# Mutating a minibinder against an Actinomycetota ABC transporter

The target was an ABC transporter from Actinomycetota, possibly a single domain of it.

Target sequence: MNTDPDVVADGLRAWARGIYPLEAGVELLIRSCGGRFASSGMPWVQPGEDPGWWWVDVDQLSADNFAALSGGETRILSIAAALLGGTPVNLYDAIPGLDRDHAQLVLAALAHACGSHEHRGALVPDPEGRYRAVDGTRMRIRRLGSLYPWPRAE

Starting binder: MKLRRRPKGKITLRDFKNQAESILRNYGLYNPELLKEVVKEFKEVRKKDDGYIDSKEFVEDFIERRLR

All structures and binding outcomes here were computed, and none was measured.

## The binder's helices and flanking loops

Q19E+Y27R+D54S+R68I seemed to diminish predicted affinity relative to the starting binder, the initial baseline. The mutations put charges on helix 1 and removed them from loop positions 54 and 68. Neither design could be placed reliably on the target, so no contacts explained the decline.

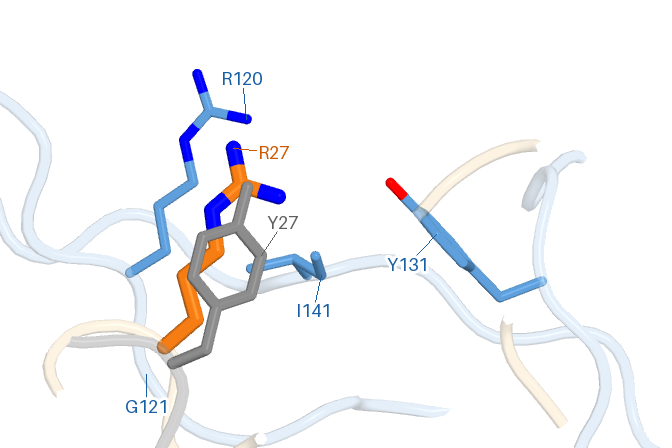
Binder mutation Y27R near target R120, G121, Y131 and I141, with the old side chain gray, the new one orange and target residues blue. Only one of the repeated predictions is pictured each time, with dashes for its possible hydrogen bonds; some don't hold up in repeat predictions, and the text doesn't count them.

The L3Y+Q19N+E57Q variant was predicted to bind about the same as the baseline. It added a ring near the N-terminus, shortened an amide on helix 1 and neutralized an acid on helix 3. The binding mode stayed unresolved, and the mutations were dropped.

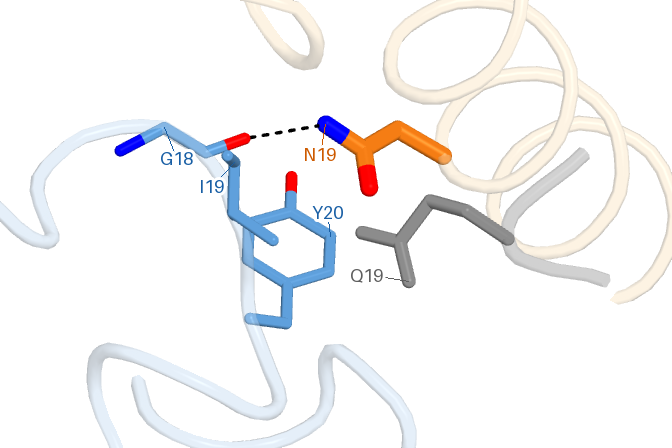
Q19N beside target G18, I19 and Y20.

In terms of modelled binding, G9R+S22Q+E44K+Y52D presumably left the binder on par with the baseline. Two new loop charges, a longer side chain on helix 1 and a charge reversal on helix 2 produced no dependable placement. The starting binder remained the baseline.

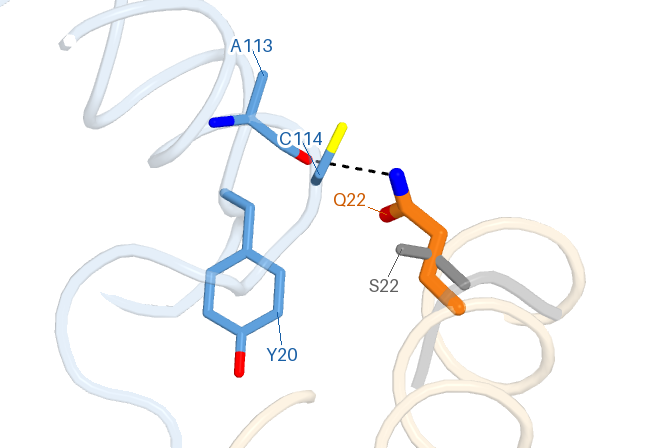
S22Q with target Y20, A113 and C114.

P7V+Q19I+L67V was likely a setback for predicted binding. It put branched hydrophobic residues in the N-terminal loop, helix 1 and helix 3, but the complex was again too uncertain to suggest a cause.

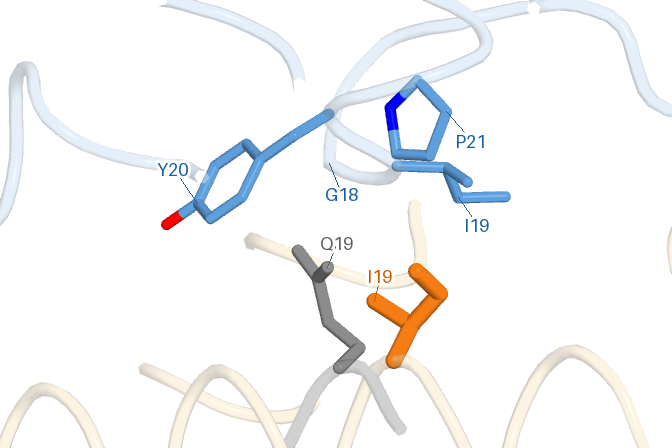
Q19I near target G18, I19, Y20 and P21.

## Position 9 in the N-terminal loop

G9R alone seemed to enhance predicted affinity, and it became the baseline. The binder now took a defined position, with R9 hydrogen-bonding to the backbone of target W15 and lying against target W15 and L22. Unlike glycine, arginine offers a long hydrocarbon stem tipped with hydrogen-bond donors, which plausibly anchored the loop. The same mutation had brought no gain alongside S22Q+E44K+Y52D, so those companions had apparently masked its benefit.

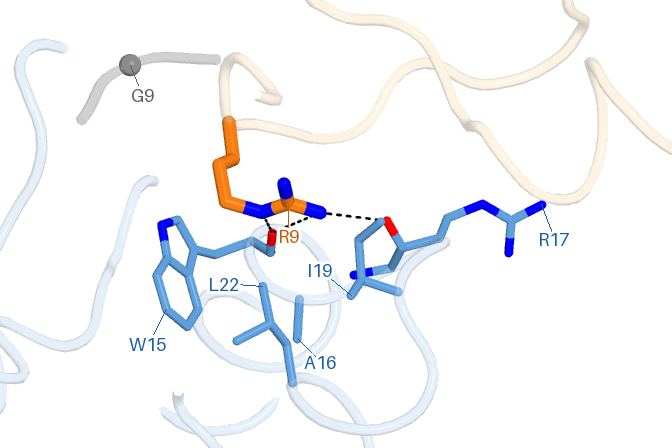
G9R among target W15, A16, R17, I19 and L22, with the old binder laid onto the new pose.

The R9G+V45A+D49S+R66K variant bound worse in the prediction and lost its clear placement. Binder V45 and D49, on helix 2, had made no lasting target contact, and R66 on helix 3 had only grazed target R132. Removal of the R9 side chain was therefore the likeliest cause.

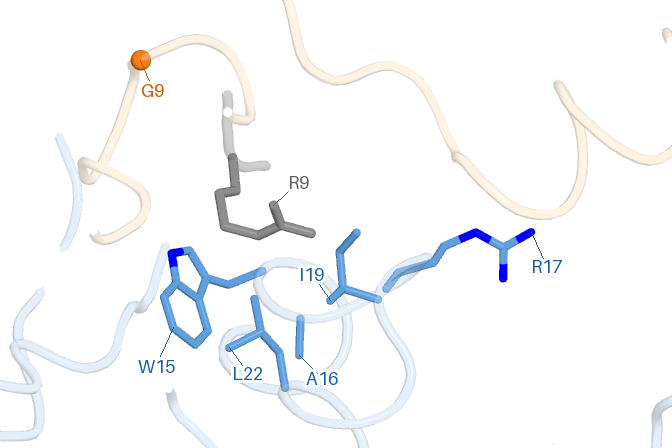
R9G near target W15, A16, R17, I19 and L22, with the variant laid onto the earlier pose.

For computed binding, R9F+Y27Q+R68Y presumably made the binder inferior to the baseline. No trustworthy arrangement emerged. Phenylalanine offered bulk but could not reproduce arginine's hydrogen bond. Glutamine also removed the helix 1 ring that had rested on target L123, so either loss could have mattered. Binder R68 had only brushed target Y131.

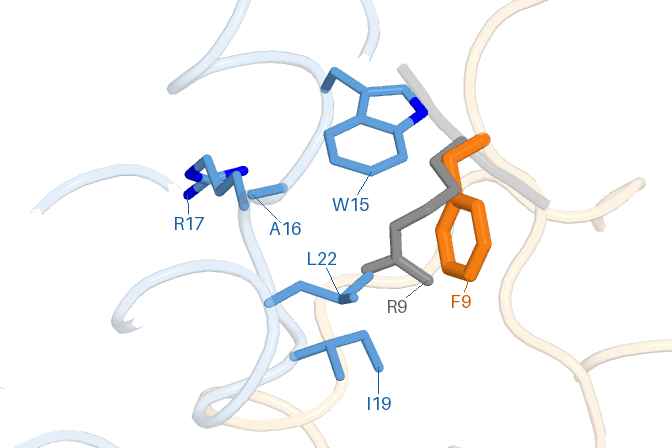
R9F with target W15, A16, R17, I19 and L22.

## The start of helix 3

D54E+S55Q+R68S was likely a step backward in predicted affinity. Binder D54, just before helix 3, had formed a salt bridge with target R17, and binder S55 had hydrogen-bonded to the backbone of target G18. The variant had no reliable binding mode despite keeping the acid and a polar neighbor. The longer side chains may have fitted poorly, although neither was tested alone.

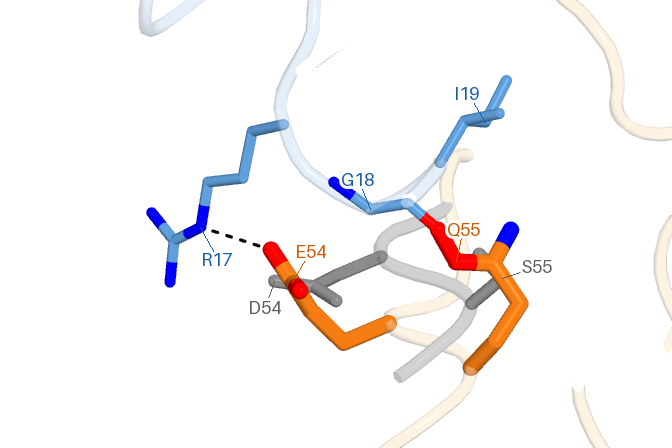
D54E+S55Q beside target R17, G18 and I19.

## The N-terminal loop and helix 1

R9S+E41A+D49S seemed to weaken modelled affinity. Its position on the target became uncertain. Neither helix 2 acid had engaged the target steadily, which pointed to position 9, where serine was probably too short to match arginine's reach toward target W15 and L22.

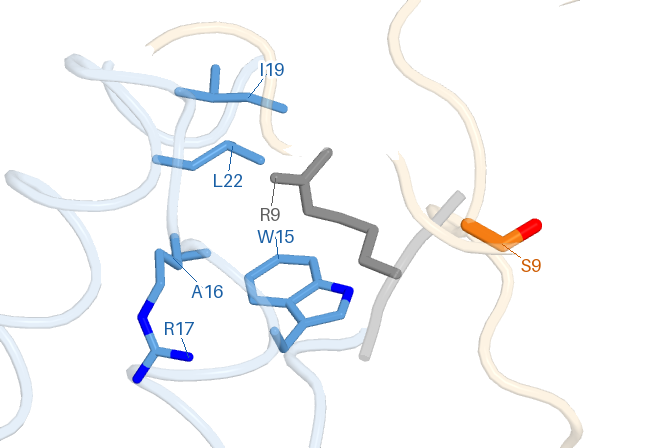
R9S near target W15, A16, R17, I19 and L22.

The P7N+D15A+I23A+I63L variant was predicted to bind far worse. Binder I23 had packed against target Y20, while the other contacts had been faint: binder P7 with target A14 and R17, binder D15 with target I19, and binder I63 with target L123. No convincing complex remained, even with R9 present. Trimming a hydrophobic contact on helix 1 and removing a loop-stiffening proline were both plausible causes.

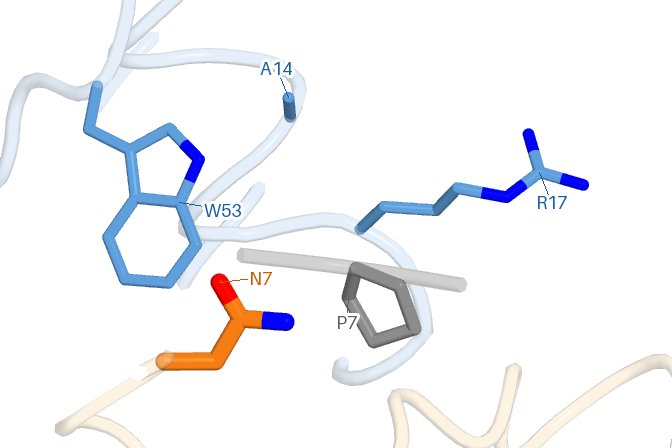
P7N near target A14, R17 and W53, with the variant laid onto the earlier pose.

In terms of expected binding, P7L+R9W+D15W presumably left the binder below the baseline. Larger hydrophobic residues replaced the lightly engaged P7 and D15 as well as R9, and the placement became unreliable. Tryptophan can donate a hydrogen bond, but its rigid ring may have been a poor substitute for arginine's flexible reach to the backbone of target W15.

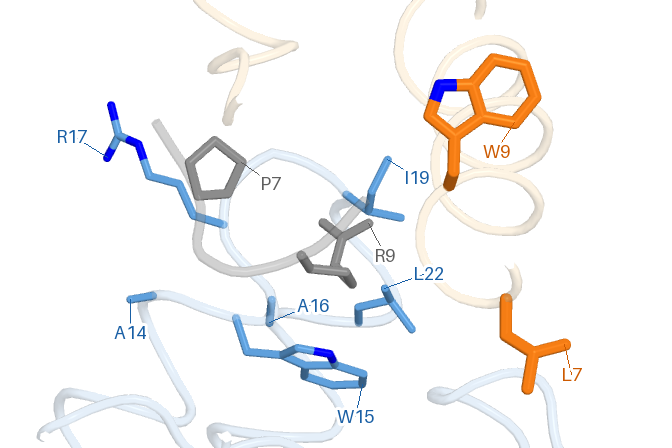
P7L+R9W around target A14, W15, R17, I19 and L22, with the variant laid onto the earlier pose.

P7V+K8R+N26Y+E64L was likely a loss for predicted binding. Binder K8 had shared a backbone hydrogen bond with target A14 and leaned on target A14 and W53. Binder N26 had bonded to the backbone of target G115, whereas E64 had no stable partner. The variant could not be positioned with confidence. Swapping a compact amide on helix 1 for a bulky ring might have contributed, as might losing the proline.

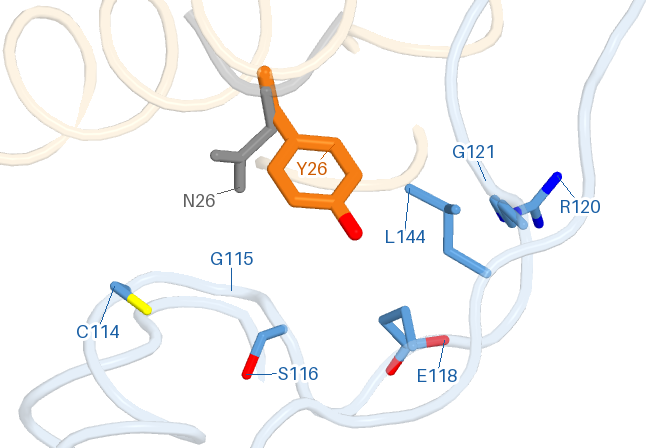
N26Y among target C114, G115, S116, E118 and R120.

## The helices and the target's loops

S22N+R46L+S55F seemed to enhance predicted affinity greatly, and all three joined G9R in the baseline. On helix 1, S22 had rested on target Y20, whereas N22 hydrogen-bonded to the backbone of target C114. On helix 3, F55 kept a hydrogen bond to target G18, backbone to backbone, and added hydrophobic packing against target I19. Position 46 had no steady contact before or after, so N22 and F55 were the likelier contributors, though their effects were not separated.

Elsewhere, binder R5 gained contacts with target E49 and D50, and binder R6 with target W53. Binder K8, R9 and N26 lost contacts with target W53, L22 and G115, respectively.

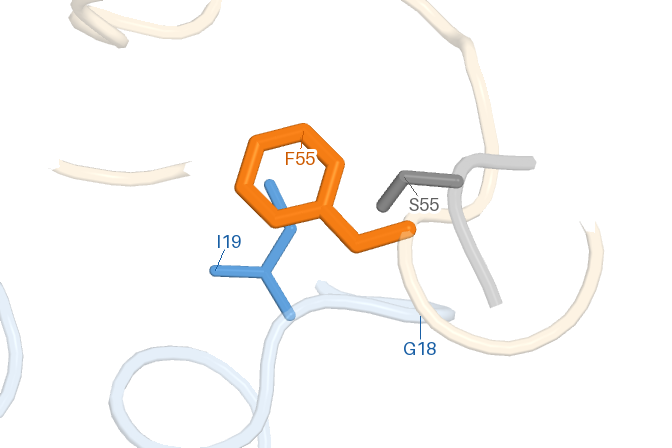
S55F beside target G18 and I19.

The D15L+K47D+D49S+Y52D variant was computed to bind better and became the baseline. On helix 1, L15 lightly touched target I19 and P21, where aspartate had made no lasting contact. Binder positions 47 and 49 stayed disengaged, and Y52D gave up packing against target W15 and W53. Meanwhile, binder R6 gained a hydrogen bond to the backbone of target A14 and packing against target W15, which also bonded to the backbone of binder P7. Contacts of binder R5 with target E49 and binder K56 with target H119 disappeared. Removing the tyrosine may have made room for the N-terminal loop, but no variant isolated that effect.

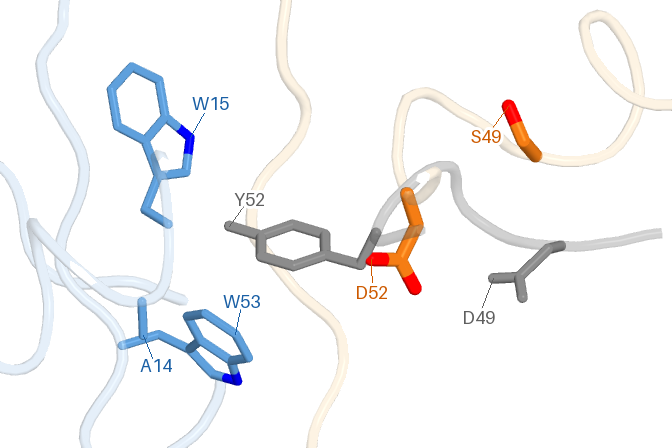
D49S+Y52D with target A14, W15 and W53.

## The N-terminal segment and adjoining helix

For modelled binding, R9N+L15Q+N22Q+L35F presumably made the binder far inferior to the baseline. R9 had bonded to the backbones of target W15, A16 and R17 and packed against target W15, I19 and L22, while N9 held no steady contact. Q15 lost leucine's light touch, Q22 met target C114 without the hydrogen bond, and position 35 stayed uninvolved. The binder shifted, losing contacts from R5, R6 and P7 as its K56 settled against target Y20. Losing arginine probably mattered most, though the other mutations could have contributed.

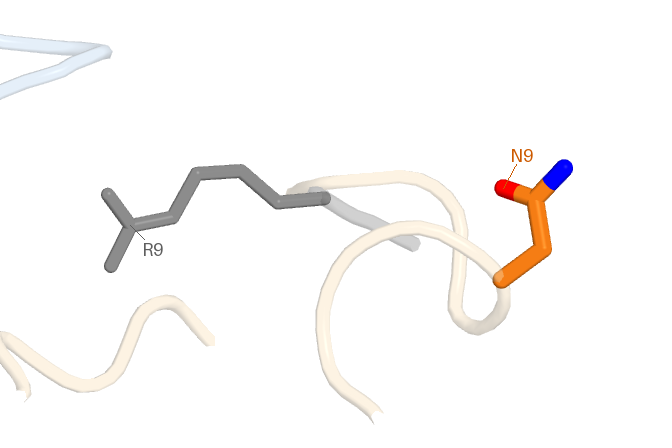
R9N, with the old binder laid onto the new pose.

K2A was likely a setback for predicted affinity and was not kept. Binder K2 had skimmed target D50, whereas A2 skimmed target E49, and binder R9 lost its bond to the backbone of target A16. Lysine's attraction to these acids may have steadied the loop, but such faint contacts did not fully explain the result.

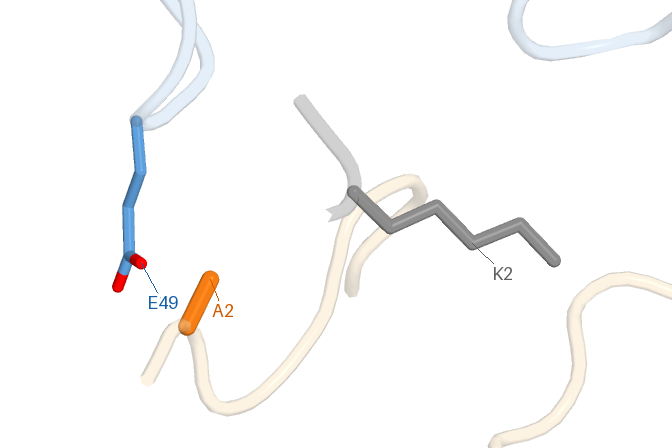
K2A near target E49, with the old binder laid onto the new pose.

## The whole interface

The best design carried G9R+D15L+S22N+R46L+K47D+D49S+Y52D+S55F. It was predicted to bind far better than the starting binder, with a confidently modelled interface.

Best design: MKLRRRPKRKITLRLFKNQAENILRNYGLYNPELLKEVVKEFKEVLDKSDGDIDFKEFVEDFIERRLR

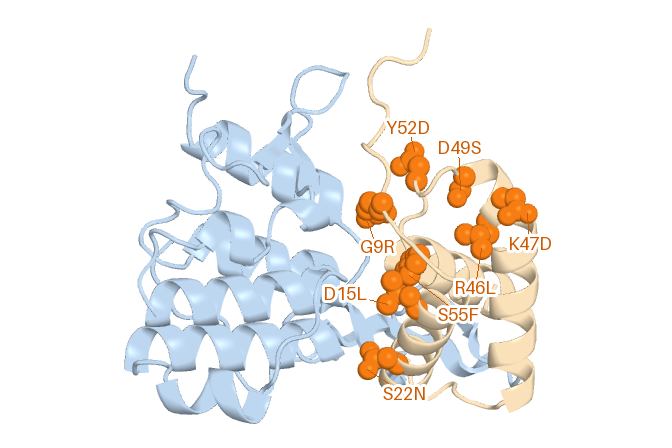
The final complex, with the target pale blue, the binder pale orange and side chains that differ from the start as orange spheres.

The predictions favored a basic N-terminal loop running along target D50, W53 and W15. Binder R4 and R5 supplied backbone hydrogen bonds, while R6 and P7 packed against the tryptophans. The best-supported preference was arginine at binder position 9, long enough to combine packing with hydrogen bonds to the backbone of target W15 through R17. Lysine was also favored over alanine at position 2.

On helix 1, the favored design offered amides to the target backbone, with Q19 reaching target G18 and Y20, and N22 reaching target C114. Hydrophobic side chains covered the surrounding surface: binder I23 on target Y20, F55 on target I19, and Y27, L29 and L67 around target L123. The binder's acids D54 and E57 paired with target R17, and its E64 hydrogen-bonded to target Y131.

The predictions disfavored variants that replaced binder R9 or P7, shrank I23, removed the Y27 ring or carried D54E+S55Q. Those warnings came from combined mutations, so they were less certain than the isolated results for G9R and K2A.